Engineer: A leucine on a helix sits in the middle of the site on our target, an iron chaperone from Bacteroidota.

The target sequence is: MNKTYKTIDEYIDLQEPRVRSVLERVRKAISKAAPNATETISYAMPTFKYYGYLVHFAVFKNHIGLYPSPDVIVAFEEELKEYKTSKKAVQFLLHKPIPYDLIANITKFRVKQNYDKAKKI

The starting nanobody is: QVQLVESGGGLVQAGGSLRLSCAASGFAFDLYVMAWYRQAPGKEREWVAAISSDGDITKYADSVKGRFTISRDNAKNTVYLQMNSLKPEDTAVYYCYVGPALKYWGQGTQVTVSA

This is the structural model for those sequences.
């Protein structure tokens, strides 16, 4: 209950092998788009931080969930129209191609948001 | 050097139970995720279960959920697989695995489930 994954490495290592390469590719797309972000676990999910929370992601039985912020869901509405979304999240089905370039672009958007907010006094 | 030695395999009738053990040495066992895999004749090796380094988180393949339980005893450097309600399709060589940093496999133990 109050136990959780210690690292993104542990999170991925505990998943079945068939999803590990997808998880590493999502992780890589985010880390390349946010080279100054740090990795952690929050909400029992892989998390990147850069001047606060940046993005979270997780694997589920049939999809990857990306949790980039409500602002992203609104700002990327056209790019996300083919995916199932909520106010805070988007789902990418595991049996379909995962849009790593879109994940990277979403991450870059979040990097700029967090940077601009942190630099305003 | 890393060693993983599986034991506890054998012949059992469908519906029966077996408990597999994997004795580990040559690495800091309590720092690593441990897993069980199996390989049936003519098939690819498939993942069965994994357990976190401290034992708090376990994961299972859908085909074994509710029937198999992975556990570990870090004081004894041993990981276990309790297999209940065994089916003929569980027949395989079962391998203990530590990875992905070490990527070391045990030699395997045969489990045969007769109809």
């Amino acid at each position: 209950m109050n136990k959780t994954y210690k690292t993104i490495d542990e999170y991925i290592d505990l998943q079945e092998p068939r999803v590990r390469s997808v998880l590493e590719r999502v992780r890589k797309a985010i880390s390349k788009a946010a080279p100054n972000a740090t990795e952690t676990i929050s909400y029992a999910m892989p998390t990147f931080k850069y001047y606060g929370y940046l993005v979270h992601f997780a694997v589920f039985k049939n999809h990857i969930g990306l949790y980039p912020s409500p602002d992203v869901i609104v700002a990327f509405e056209e790019e996300l129209k083919e995916y199932k979304t909520s106010k805070k999240a988007v789902q990418f089905l595991l049996h379909k191609p995962i849009p790593y370039d879109l994940i990277a672009n979403i991450t870059k958007f979040r990097v700029k948001q967090n940077y601009d907010k942190a630099k305003k006094i | 050097q890393v060693q993983l030695v599986e034991s506890g395999g054998g012949l059992v009738q469908a519906g029966g139970s077996l408990r597999l053990s994997c004795a580990a040495s040559g690495f800091a066992f309590d720092l690593y995720v441990m897993a069980w895999y199996r390989q049936a004749p003519g098939k690819e090796r498939e993942w069965v279960a994994a357990i976190s380094s401290d034992g708090d988180i376990t994961k299972y393949a859908d085909s074994v959920k509710g029937r198999f339980t992975i556990s570990r005893d870090n004081a004894k450097n041993t990981v276990y697989l309790q297999m209940n309600s065994l089916k003929p399709e569980d027949t395989a060589v079962y391998y203990c695995y530590v990875g992905p940093a070490l990527k070391y496999w045990g030699q395997g133990t045969q489990v045969t489930v007769s109809a």

With residues numbered sequentially along each chain, how do the two meet?

Analyst: Every structure and every gain, loss or tie here is a computed estimate, with nothing measured. That leucine is the target's L14, and the binder's V33, A50, S52, I57 and K59 gather around it. The target also presents helical E10, D13, P17 and R20, and loop residues K3 to K6, Q15 and E16.

Engineer: The first candidate is D30->S, in the binder's CDR1, where the aspartate has no stable contact with the target. Is it harmful or helpful?

Analyst: Helpful, the prediction says, so it becomes the running best. The serine has no stable contact either, which leaves the gain unexplained.

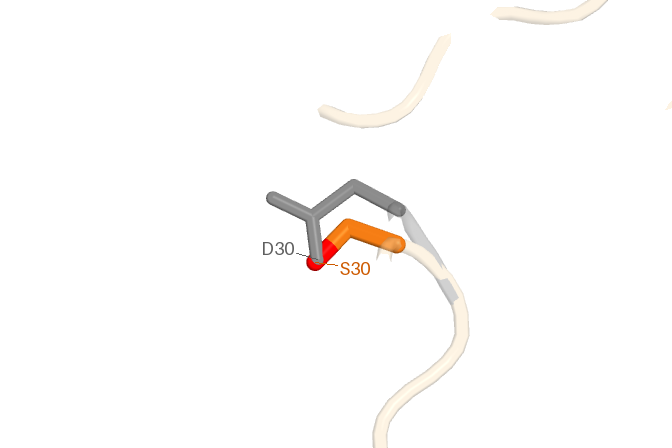
The binder's D30->S, with the old side chain gray and the new one orange; target residues, blue in these close-ups, are too distant to appear. Only one of the repeated predictions is pictured each time, with dashes for its possible hydrogen bonds; the text counts only contacts that most of the models share.

Engineer: In CDR3, P100 rests against the target's D13. Which direction does affinity move with P100->S?

Analyst: Upward, as modelled, and the change is kept. Serine only grazes D13, so the benefit may come from freeing the loop of proline's rigidity.

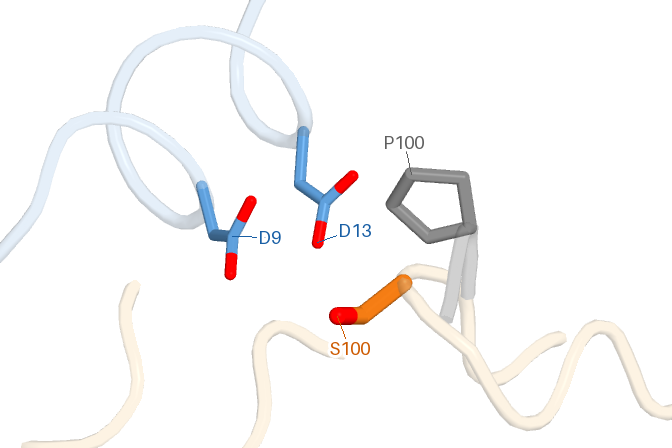
P100->S near target D9 and D13, with the old binder laid onto the new pose.

Engineer: In CDR2, I57 lies against the target's T4, Y5 and L14. True or false: with I57->L, the binder no longer binds as well as the running best.

Analyst: False; it is predicted to bind about as well. Leucine reaches the same three residues, and its similar size and hydrophobicity probably make it a fair substitute. With nothing gained, I57 stays.

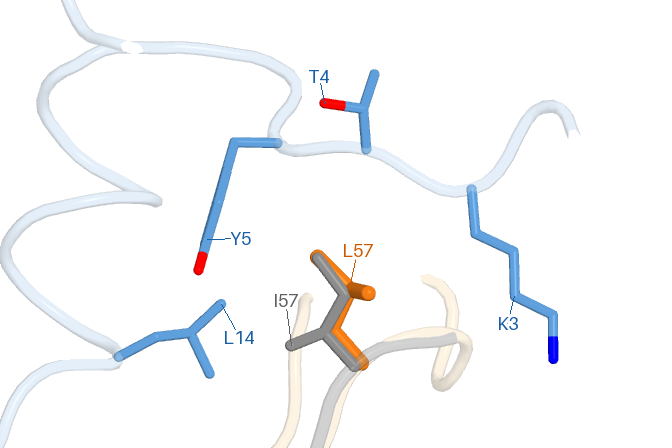
I57->L beside target K3, T4, Y5 and L14.

Engineer: S52, also in CDR2, sits against the target's L14. Would you expect S52->Y to help the binder engage?

Analyst: No, it should hinder engagement severely. No reliable binding arrangement emerges, likely because an aromatic ring cannot fit where the small serine meets L14. We keep S52.

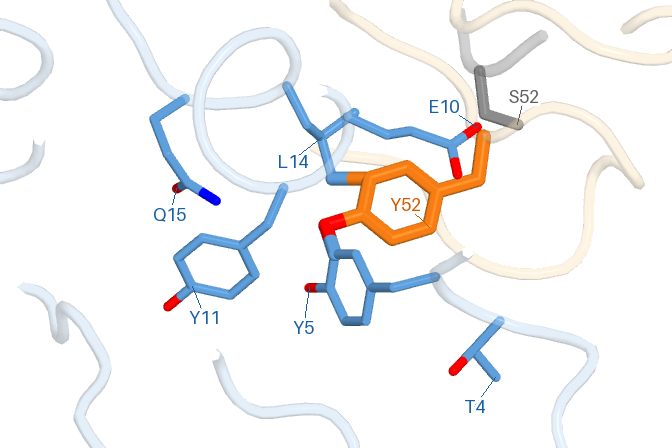
S52->Y amid target residues including Y5, E10, Y11 and L14.

Engineer: Both S52 and I57 touch the target's L14, and I57 also meets T4 and Y5. How would S52->V with I57->L alter engagement?

Analyst: The pair weakens predicted engagement and is dropped. V52 contacts E10 and L14, while L57 keeps T4 and Y5 but loses L14. Since I57->L alone is neutral, I suspect the branched valine crowds its neighbour away from L14.

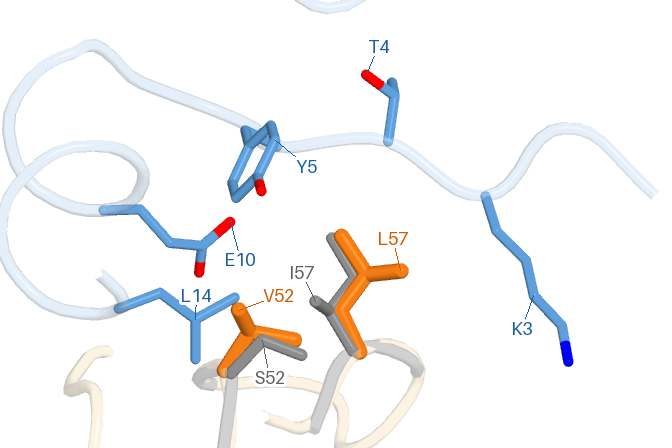
S52->V and I57->L with target K3, T4, Y5, E10 and L14.

Engineer: K59 in CDR2 leans on the target's L14. Describe the binding consequence of K59->D.

Analyst: Decline. The predicted drop is large, with no trustworthy pose, so K59 stays. Lysine's long hydrocarbon stem can cover a leucine, whereas aspartate is short and would probably bring a negative charge close to that nonpolar surface.

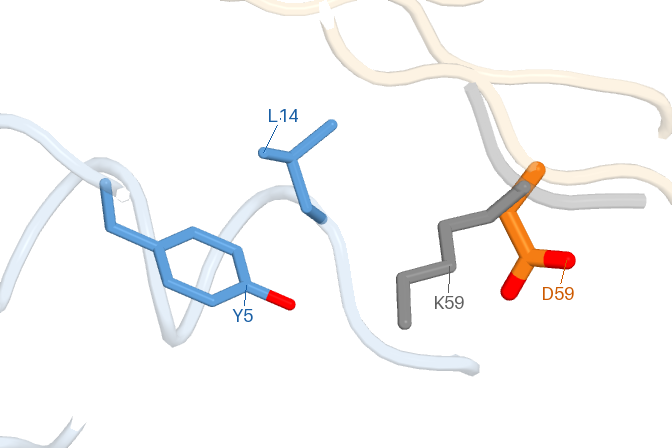
K59->D near target Y5 and L14.

Engineer: Return to S52, on the target's L14, and I57, on T4, Y5 and L14. Is S52->H with I57->K harmful or helpful?

Analyst: Very harmful, apparently: the computed complex has no dependable pose, and neither change is kept. Histidine may be too bulky, and lysine may put a charge in a hydrophobic patch, but their effects cannot be separated.

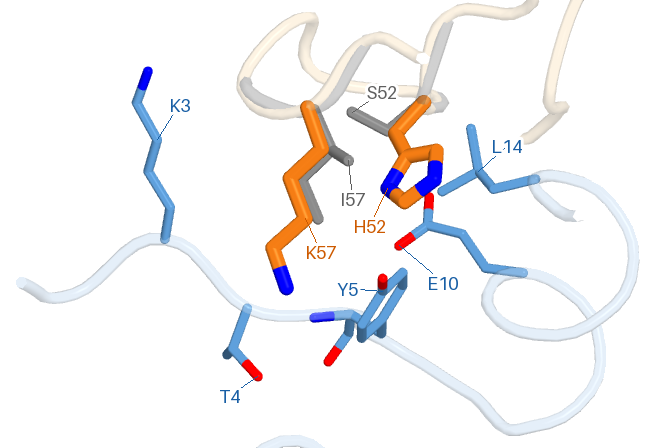
S52->H and I57->K laid onto the earlier pose, with target K3, T4, Y5, E10 and L14.

Engineer: S52 and K59 both border the target's L14. Which way does affinity go with S52->F plus K59->Y?

Analyst: Steeply downward in the prediction, so the running best stands. The binder again lacks a convincing placement. Two rings probably overfill the space around L14, though neither can be blamed individually.

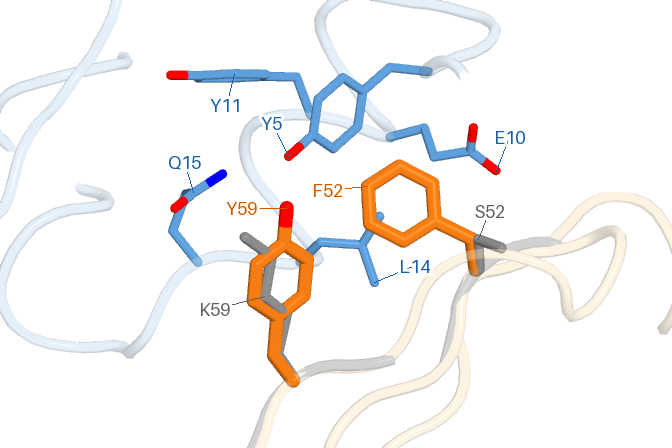
S52->F and K59->Y laid onto the earlier pose, with target Y5, E10, Y11, L14 and Q15.

Engineer: Now K59->W alone replaces that lysine against the target's L14. True or false: it no longer binds as well as the running best.

Analyst: True, it is predicted to bind far less well, and is discarded. W59 meets the target's E16 instead of L14. In the binder's framework, W47 picks up L14 and Q15, while Y37 loses P17. The bulky ring seems to shift how the binder sits.

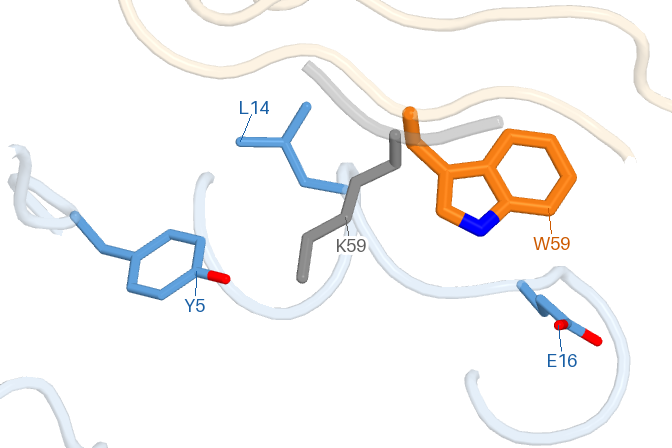
K59->W with target Y5, L14 and E16.

Engineer: In CDR2, A50 touches the target's L14, and S53 hydrogen-bonds to E10, with one bond involving backbone. Would you expect A50->T with S53->R to help?

Analyst: No, the pair should hinder engagement greatly, so both are left behind. T50 still touches L14, but the binder's K59 no longer does. R53 retains only the backbone bond to E10 and lies against the target's K6. Crowding at L14, the lost bond or adjacent positive charges could each contribute.

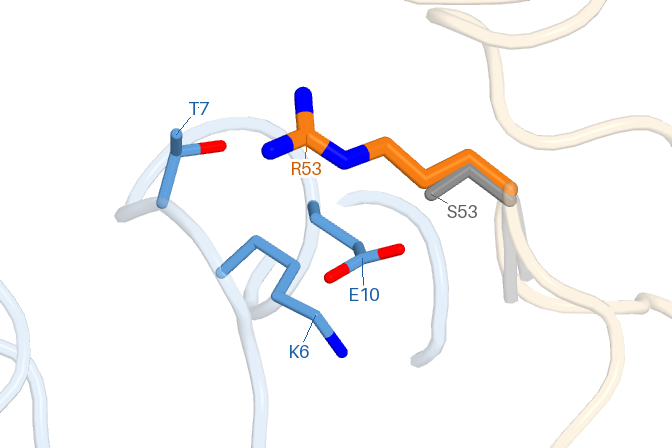
S53->R beside target K6, T7 and E10.

Engineer: L31 in CDR1 has no lasting target contact, and D56 in CDR2 has a backbone hydrogen bond to the target's K3. What do L31->K and D56->G together do to engagement?

Analyst: They strengthen it in the model, and both enter the running best. K31 makes no lasting contact either, G56 just brushes the target's M1 and K3, and the binder's I57 now reaches K3. Glycine may let the loop settle differently, but the credit belongs to the pair.

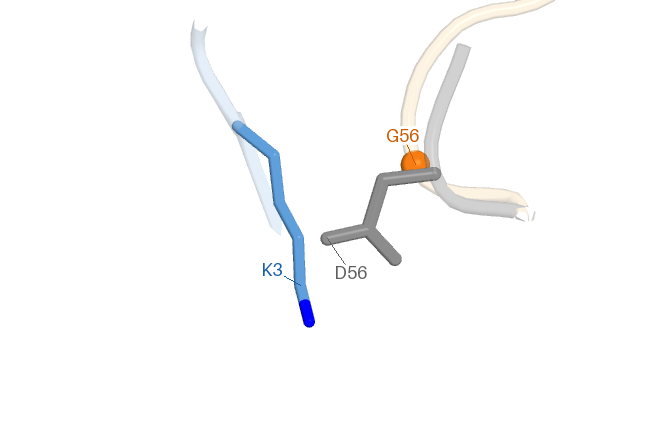
D56->G next to target K3.

Engineer: S53 hydrogen-bonds to the target's E10, and G56 skims M1 and K3. What is the binding consequence of S53->T with G56->F?

Analyst: Improvement, as computed, and both are carried forward. T53 preserves the bonds to E10 and also presses against it, while F56 lies on K3. The added methyl group and a ring against lysine's stem may together outweigh three lost contacts: binder I57 with target K3, binder D62's salt bridge to target K61, and binder S100's hydrogen bond to target D13.

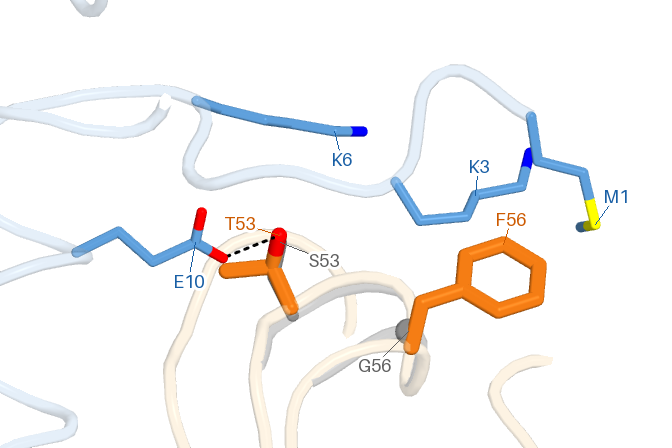
S53->T and G56->F with target M1, K3, K6 and E10.

Engineer: D54 in CDR2 nestles against the target's K6 and forms a salt bridge with it. Is D54->P harmful or helpful?

Analyst: Strongly harmful, by the prediction, so D54 remains. Proline leaves K6 and hardly reaches E10. The binder's F56 gains the target's N2, and S100 gains a backbone hydrogen bond to D13, but these apparently cannot offset the lost charge pair and perhaps a strained loop.

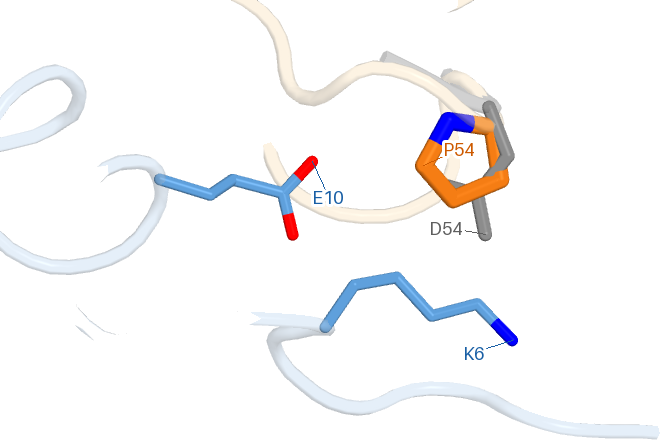
D54->P near target K6 and E10.

Engineer: V33 in CDR1 contacts the target's E10, D13 and L14. Where does affinity move with V33->K?

Analyst: Predicted affinity falls sharply, with no credible pose, and V33 is retained. Two nearby acids might seem to invite a lysine, but a long, charged side chain probably cannot fit this snug spot beside L14.

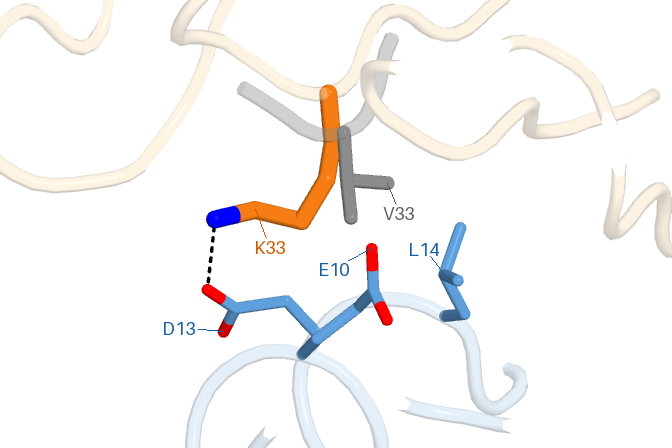
V33->K with target E10, D13 and L14.

Engineer: I57 still covers the target's T4, Y5 and L14. True or false: with I57->Y, the binder falls short of the running best.

Analyst: True, it is expected to bind less well, so I57 stays. Tyrosine touches all three, but the binder's S52 loses L14, and K59 loses a hydrogen bond to Y5. Unlike leucine on its own, the larger ring appears to displace its neighbours.

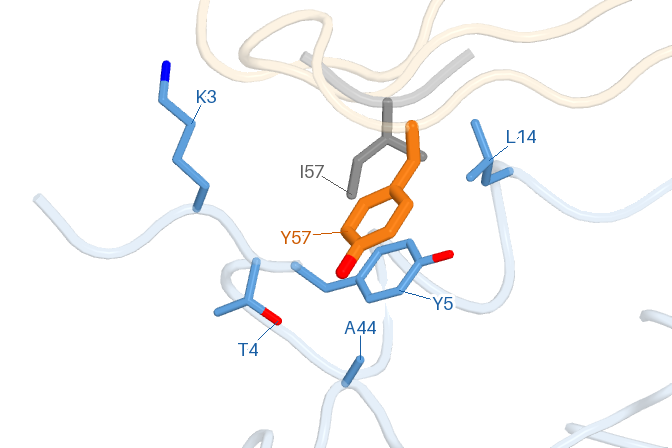
I57->Y among target K3, T4, Y5, L14 and A44.

Engineer: S52 remains against the target's L14. Would you expect S52->G to help?

Analyst: No, predicted engagement seems unaffected, and S52 is kept. Glycine makes only glancing contact with E10 and L14, suggesting that smallness matters more here than serine's hydroxyl.

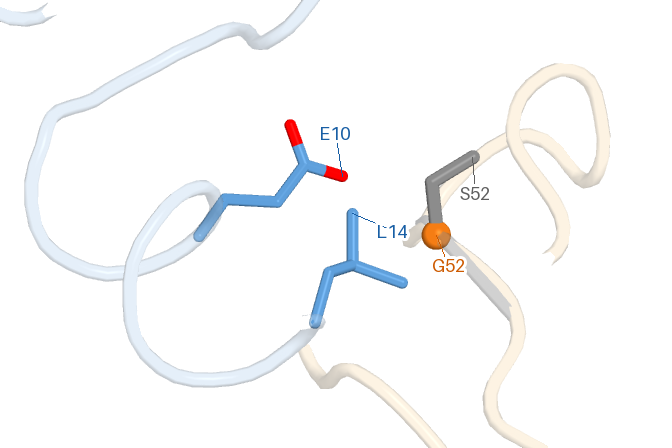
S52->G near target E10 and L14.

Engineer: Which design comes out best overall?

Analyst: The one carrying D30->S, L31->K, S53->T, D56->F (by way of glycine) and P100->S. It is predicted to bind far better than the start, with a confidently modelled interface.

Its sequence is: QVQLVESGGGLVQAGGSLRLSCAASGFAFSKYVMAWYRQAPGKEREWVAAISTDGFITKYADSVKGRFTISRDNAKNTVYLQMNSLKPEDTAVYYCYVGSALKYWGQGTQVTVSA

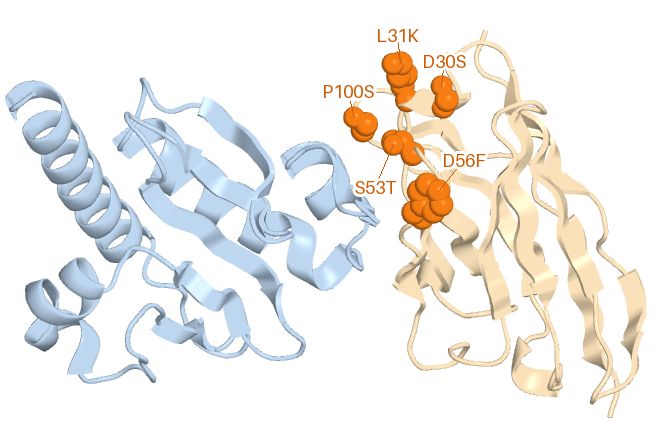
The whole final complex, with the target pale blue, the binder pale orange and side chains that differ from the start as orange spheres.

Engineer: So what does this target want from a binder?

Analyst: The predictions favor a close, uncrowded fit around the target's L14. On the binder, that means compact, nonpolar V33 and A50, serine or glycine at 52, isoleucine or leucine at 57, and K59, which covers L14 and hydrogen-bonds to Y5. Framework Y37 and W47 rest on the target's P17, with W47 also on E16.

Around that core, they favor a small hydroxyl side chain at 53 for the target's E10 and aspartate at 54 for K6. Phenylalanine at 56 suits K3, though its gain is shared with T53. Serines at 30 and 100 help for less clear reasons.

They argue against anything larger than serine at 52, aromatic rings at 57 or 59, aspartate at 59, lysine at 33 and proline at 54. The modelled gains all come from the edges of the site, with the residues around L14 left intact.